Changes to a nanobody directed at a DUF192 domain-containing protein

The nanobody covered a patch of the target in which short strands and loops lay beside a helical stretch rich in phenylalanine and methionine, offering both backbone for hydrogen bonding and nonpolar side chains for packing. The target was a DUF192 domain-containing protein from unclassified Chloroflexota, possibly a single domain of it. All structures and outcomes below were computed predictions, and none was measured.

Target sequence: MAGHPLAIRNTTRDTTVAGRVTSARNFWTSFRGLMGRASIDPDEGLWMPGVTSIHMFFMRFPIDCAFLGSEAPDGTRPVIAVRHRLPPWIGLVWTVRGARGVLELAPGTLERSGTQVGDRLAFVDARRSGE

Starting nanobody: QVQLQESGGGLVQAGGSLRLSCAASGRTFSLYMIGWFRQAPGKEREFVATVSSFGIFTVYADFVKGRFTLSRDNAKNMVYLQMNSLKPEDTAVYYCGAGGGHVIATQPEGYAYWGQGTQVTVSS

Predicted complex (target, then binder):
Amino acid sequence: MAGHPLAIRNTTRDTTVAGRVTSARNFWTSFRGLMGRASIDPDEGLWMPGVTSIHMFFMRFPIDCAFLGSEAPDGTRPVIAVRHRLPPWIGLVWTVRGARGVLELAPGTLERSGTQVGDRLAFVDARRSGE
Amino acid sequence: QVQLQESGGGLVQAGGSLRLSCAASGRTFSLYMIGWFRQAPGKEREFVATVSSFGIFTVYADFVKGRFTLSRDNAKNMVYLQMNSLKPEDTAVYYCGAGGGHVIATQPEGYAYWGQGTQVTVSS
């Protein structure tokens, strides 16, 4: 499946979290690329639905991540948990109860966007997606 | 591309045991997270257990922990679910699913490939 570029807005803080987010519904092709990379672009992200835990084995760089809950009727999802700069190889997040997926981001992204537990995030079409 | 085939289901008396197998095709089997889910008639697919890529981490649903053991044989491209102390409420079609990455998914949406399922029936 070709990528479906999305942007993630923090509607609580009125900030953009990431402007180029790929959904990992066809995960295989995205998975190898990310694990083989030395870094992630500052505006890049990966949305992984259904995920409640992360291990960083075979990752080469740290990530920020936000575990998100169920989608509300207004299309937003609550931030259930965050991790800043989860380290490569040794980083581990055990099951996050209530999570319906995880947003993986460049390190520093959560700080820059002011994103915290309890904030609401919206998934929107990137300006260039679907064109 | 991976294809999955479950086996080992059947009819068993309450208190008994079964071992389910999930056979996978593909060169990179060790890179897959492999999970077991079950579905009773009229219910949604329910998480049972999953093992991460390379077999590093295993997660069980709260209700089955202690009775089931998940194991992985990457040389044979097999994942096994040993089910002990079976109860009538364990009756369901059991599916194995495969997903990628450095993650553990306990929801069906995190799995890209699925087997056809194997029936487990536990009589009282």

Numbering is sequential along each chain rather than by an antibody scheme. At the start, binder CDR3 residues His102 to Gln107 ran along target residues Gly50 to His55, joined to them by backbone hydrogen bonds, while CDR2 lay against target Phe57, Phe58, Leu92 and Trp94. Each trial changed the binder and was compared with the incumbent, the best design up to that point.

Trial 1 was G101I+G110E. Binder Gly101 had grazed target Phe31 and His55, and Gly110 had grazed target Pro49 and Gly50. The calculation strongly disfavored the pair, and no reliable complex was obtained. A branched or charged side chain in place of glycine may have restricted the shape of CDR3.

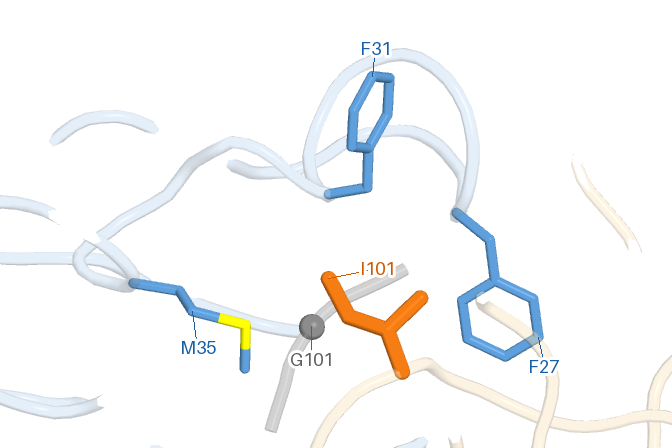
G101I near target Phe27, Phe31 and Met35, with the old side chain gray, the new one orange and target residues blue. Only one of the repeated predictions is pictured each time, with dashes for its possible hydrogen bonds; the text counts only contacts that most of the models share.

Trial 2 was T28Y+Y32F+F57Y. Binder Thr28 and Tyr32 had no persistent target contacts, whereas binder Phe57 rested against target His55, Leu92 and Trp94. Predicted binding was reduced, and the pose became uncertain. A hydroxyl at position 57 might suit that largely nonpolar site poorly, although the CDR1 changes could also have contributed.

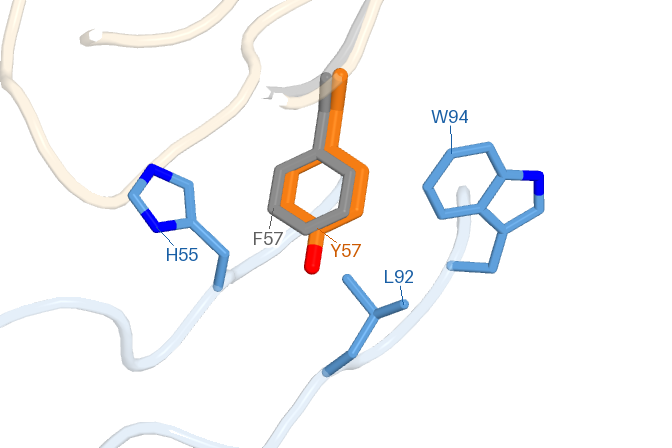
Binder F57Y with target His55, Leu92 and Trp94.

Trial 3, A105K+E109R, replaced binder residues lying against target Val51 and Pro49, respectively. The result was a large predicted loss, with no dependable placement of the binder. Long, positively charged side chains may have been hard to accommodate on these nonpolar residues, particularly with target Arg100 nearby.

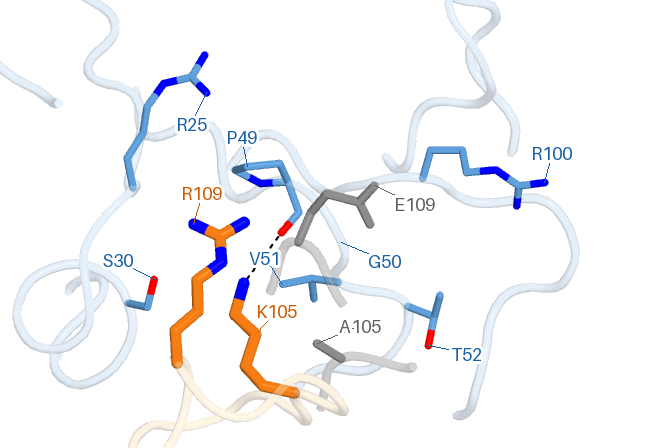
A105K+E109R with target Pro49, Gly50, Val51 and Arg100.

Trial 4 was G101E+E109D, at the glycine that skimmed target Phe31 and His55 and the glutamate beside target Pro49. The predicted effect was positive, and this design became the incumbent. Glu101 formed a salt bridge with target Arg32, contacted Met35 and hydrogen bonded through its backbone to His55. The shorter Asp109 stayed against target Pro49 and added a hydrogen bond to the backbone of Gly50. Either set of polar contacts could have supplied the gain.

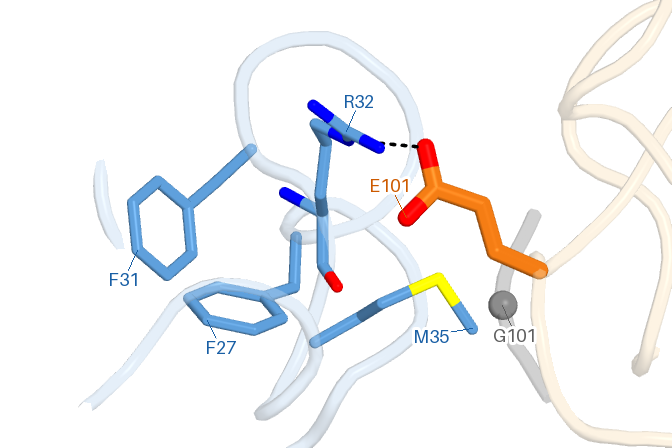
G101E with target Phe27, Phe31, Arg32 and Met35.

Trial 5 was E101M+A112H. Binder Glu101 held the salt bridge to target Arg32, and Ala112 made no regular contact. The variant ranked lower. Met101 lay against target Phe31 and Met35, and His112 reached target Phe27 and Ser30. In this setting, those contacts apparently did not offset the loss of the salt bridge and of a hydrogen bond between binder Gln107 and target Arg100.

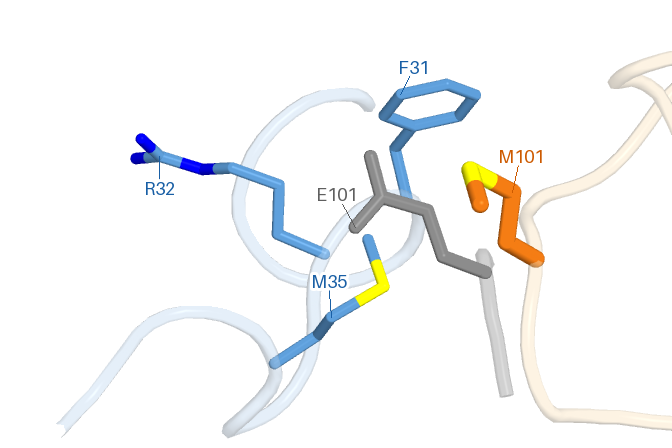
E101M with target Phe31, Arg32 and Met35.

Trial 6 was H102Q+Q107K. Binder His102 sat among target Met35, Met48 and His55 and hydrogen bonded to His55 and Glu104; Gln107 contacted target Gly50 and Arg100. Predicted binding fell sharply, leaving no trustworthy pose. Glutamine may have failed to reproduce the fit of the histidine ring, and lysine may have been repelled by target Arg100.

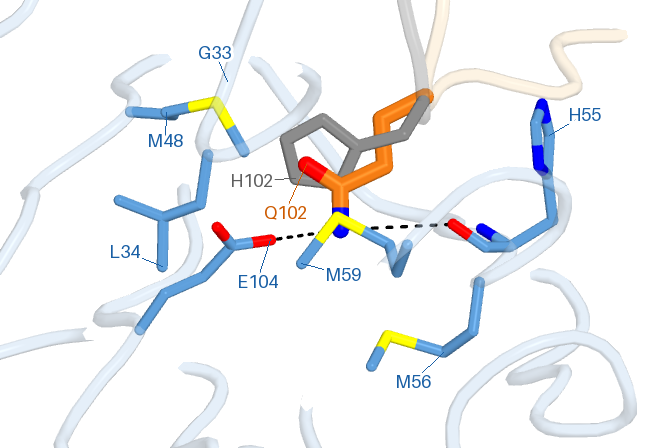
H102Q with target Met48, His55, Met59 and Glu104.

In trial 7, V103P+D109I, the valine had contacted target Met48 and Val51, and the aspartate target Pro49 and Gly50. The design ranked far lower and could not be placed reliably. Proline could have distorted the backbone pairing of CDR3, and isoleucine could not supply the side-chain hydrogen bond of aspartate.

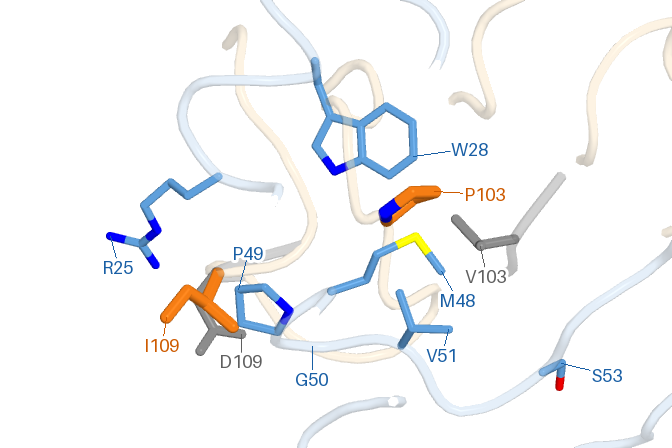
V103P+D109I, laid onto the earlier design's pose, with target Met48, Pro49, Gly50 and Val51.

Trial 8 was F54L+G99D+E101G. Binder Phe54 lay against target Phe58, Gly99 had no lasting contact, and Glu101 paired with target Arg32. The predicted effect was strongly negative, and the complex was poorly defined. Because the starting design had docked with Gly101, suspicion fell more on the lost aromatic ring at 54 or the charge introduced at the base of CDR3.

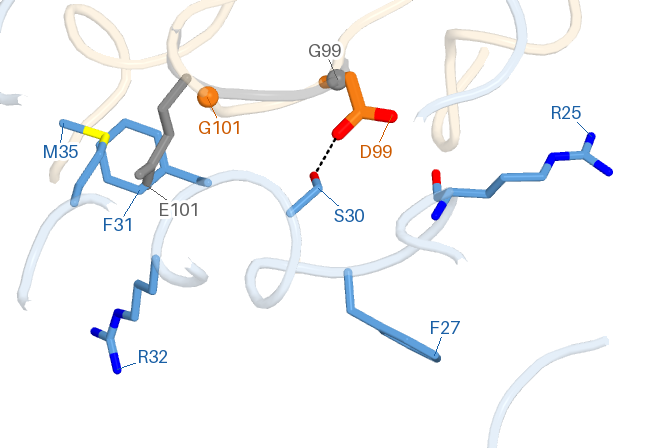
E101G and G99D with target Phe27, Phe31, Arg32 and Met35.

Trial 9, Y32F+Q107G, altered a tyrosine with no consistent target contact and the glutamine that engaged target Gly50 and Arg100. It was disfavored by the calculation. Binder Phe32 reached target Phe31, but Gly107 made only a backbone hydrogen bond with target Gly50, and binder Asp109 and Ser53 lost hydrogen bonds to the target. Leaving target Arg100 uncovered was a plausible cause.

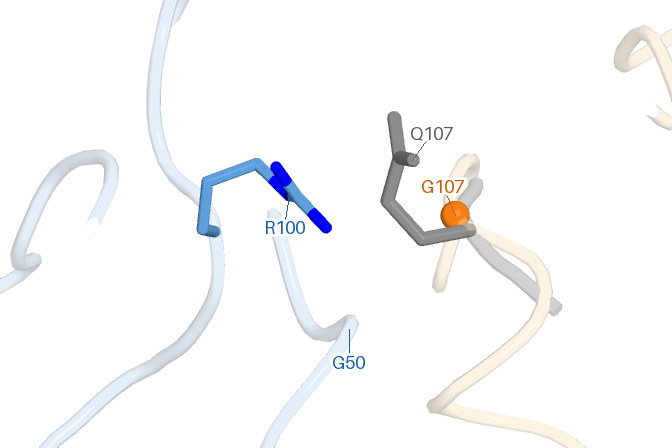
Q107G with target Gly50 and Arg100.

Trial 10 was E101G+Q107L+D109E, replacing the binder's partners for target Arg32, Arg100 and the Pro49–Gly50 segment. Predicted binding was essentially unchanged, and the incumbent was kept. The salt bridge to target Arg32 disappeared, while Leu107 covered target Gly50 and Arg100. This variant was the starting design with Q107L alone, yet it matched the improved incumbent, suggesting that nonpolar bulk at 107 was useful.

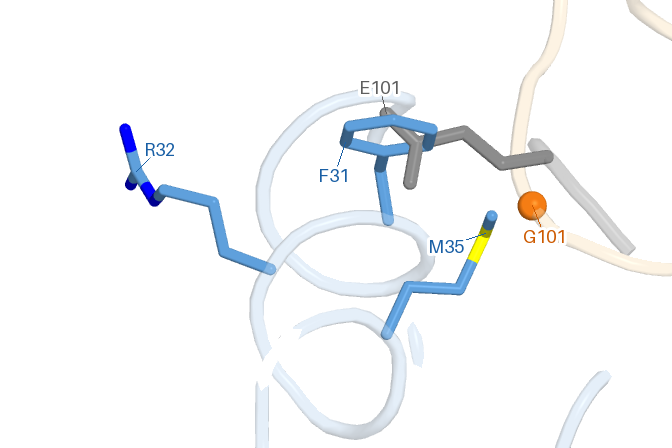
E101G with target Phe31, Arg32 and Met35.

Trial 11 was I56L+G110D. Binder Ile56 touched target Phe57, and Gly110 brushed target Pro49 and Gly50. A large predicted loss followed, without a well-defined pose. As in trial 1, an acidic residue at 110 accompanied the loss, hinting that this position had little room, though the altered branching at 56 could not be excluded.

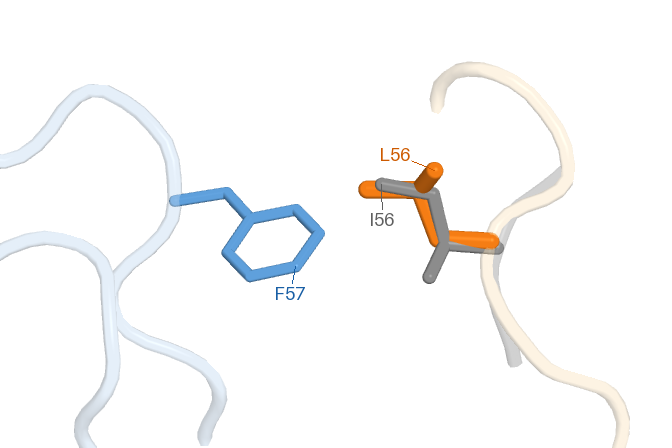
I56L, laid onto the earlier design's pose, with target Phe57.

Trial 12 was F54L+F57W+T106R. Binder Phe54 contacted target Phe58, binder Phe57 contacted target His55, Leu92 and Trp94, and Thr106 hydrogen bonded to target Gly50 and Thr52. The calculation strongly disfavored this combination and gave no credible docking. Tryptophan and arginine may have been too large for their sites, and F54L again removed an aromatic contact.

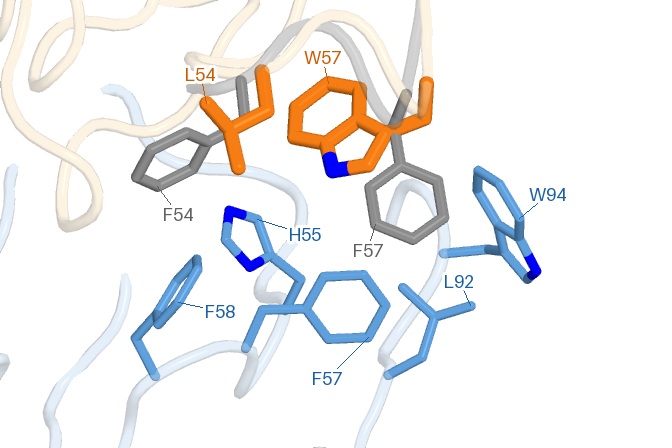
F57W and F54L, laid onto the earlier design's pose, with target His55, Phe57, Phe58, Leu92 and Trp94.

Trial 13 was S53W+E101G+D109E. Binder Ser53 hydrogen bonded to target His55, Glu101 to the same histidine while pairing with Arg32, and Asp109 to target Gly50. Predicted binding was greatly reduced, and the binder's position became uncertain. The changes at 101 and 109 merely restored the starting residues, which had docked, so Trp53 was implicated, probably through crowding near target His55.

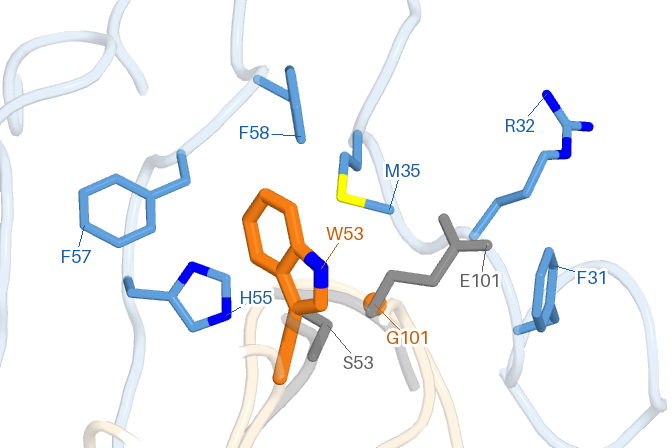
E101G and S53W with target Arg32, Met35, His55 and Phe58.

Trial 14 was F57I+E101M+Q107W, at the binder residues facing target His55, Leu92 and Trp94; Arg32 and Met35; and Gly50 and Arg100, respectively. It gave a predicted gain and became the incumbent. Ile57 kept the contacts of the phenylalanine, and Met101 lay against target Phe31, Arg32 and Met35. Trp107 covered target Gly50 and Arg100 and hydrogen bonded to the backbone of Ala99. An indole beside arginine was chemically attractive and consistent with trial 10, but no single change could be credited.

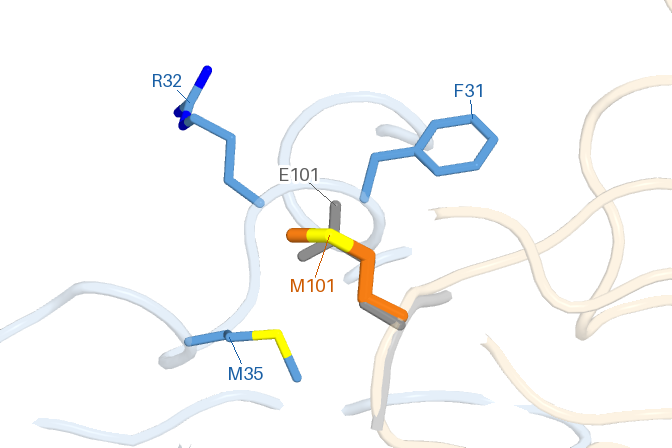
E101M with target Phe31, Arg32 and Met35.

Trial 15 was M33E+A112H. Binder Met33 had no stable target contact, and Ala112 now touched target Phe27. The pair was favored by the calculation and was carried forward. Glu33 made no steady contact either, whereas His112 spread over target Arg25, Asn26 and Phe27 and hydrogen bonded to the backbone of Arg25. This may have outweighed losses elsewhere, including a salt bridge between binder Asp62 and target Arg97. His112 had sat differently in the disfavored trial 5, so its value may have depended on context.

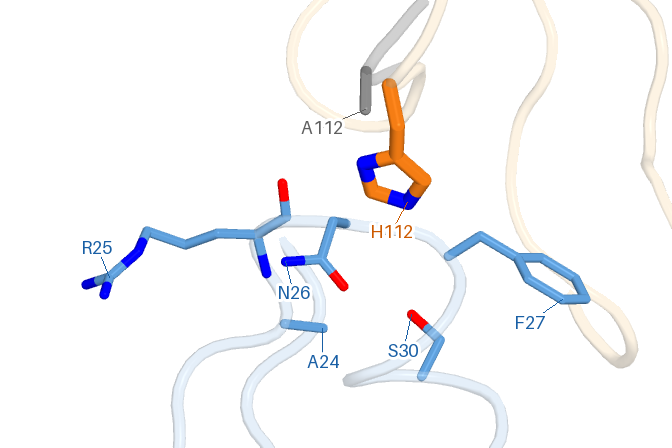
A112H with target Arg25, Asn26 and Phe27.

Trial 16, L31F+Y32E, replaced CDR1 residues that both rested on target Phe27. The variant ranked lower. Neither new side chain maintained contact with the target, suggesting that the original pair was the better fit for that aromatic ring.

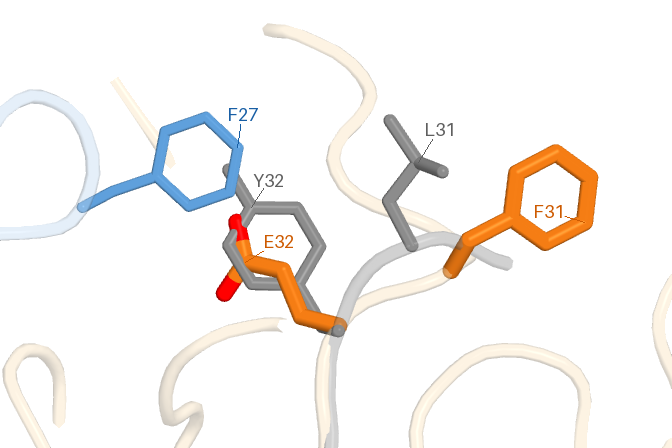
Y32E and L31F with target Phe27.

The best design overall came from trial 15. It carried M33E+F57I+G101M+Q107W+E109D+A112H relative to the start, ranked far higher in predicted binding, and had a confidently modelled interface.

Final nanobody: QVQLQESGGGLVQAGGSLRLSCAASGRTFSLYEIGWFRQAPGKEREFVATVSSFGIITVYADFVKGRFTLSRDNAKNMVYLQMNSLKPEDTAVYYCGAGGMHVIATWPDGYHYWGQGTQVTVSS

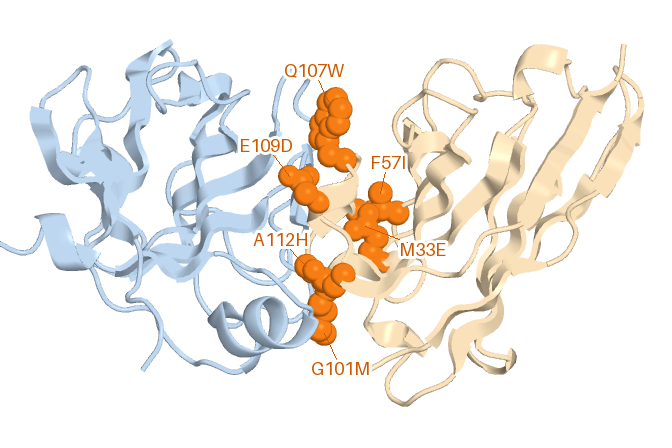
The final complex, with the target pale blue, the binder pale orange and side chains that differ from the start as orange spheres.

The predictions favored a binder whose CDR3 paired with the backbone of target Gly50 to His55. That core comprised binder His102, hydrogen bonded to target Glu104, followed by Val103, Ile104, Ala105 and Thr106. Around it, they favored a large nonpolar or aromatic residue at 107 over target Arg100, and aspartate at 109 beside target Gly50. Position 101 accepted glutamate paired with target Arg32 or, in combination with Ile57 and Trp107, methionine against target Phe31 and Met35. Binder Leu31, Tyr32 and His112 gathered around target Phe27, while nonpolar residues at binder positions 54, 56 and 57 covered target Phe58, Phe57 and His55.

The calculations argued most directly against tryptophan at binder position 53. Also disfavored were designs with positive charges or proline in the stretch from 103 to 109, acidic residues at 99 or 110, glycine at 107, leucine at 54, larger aromatics at 57, or loss of His102. These changes were tested only in combination, so their individual effects remained inferences.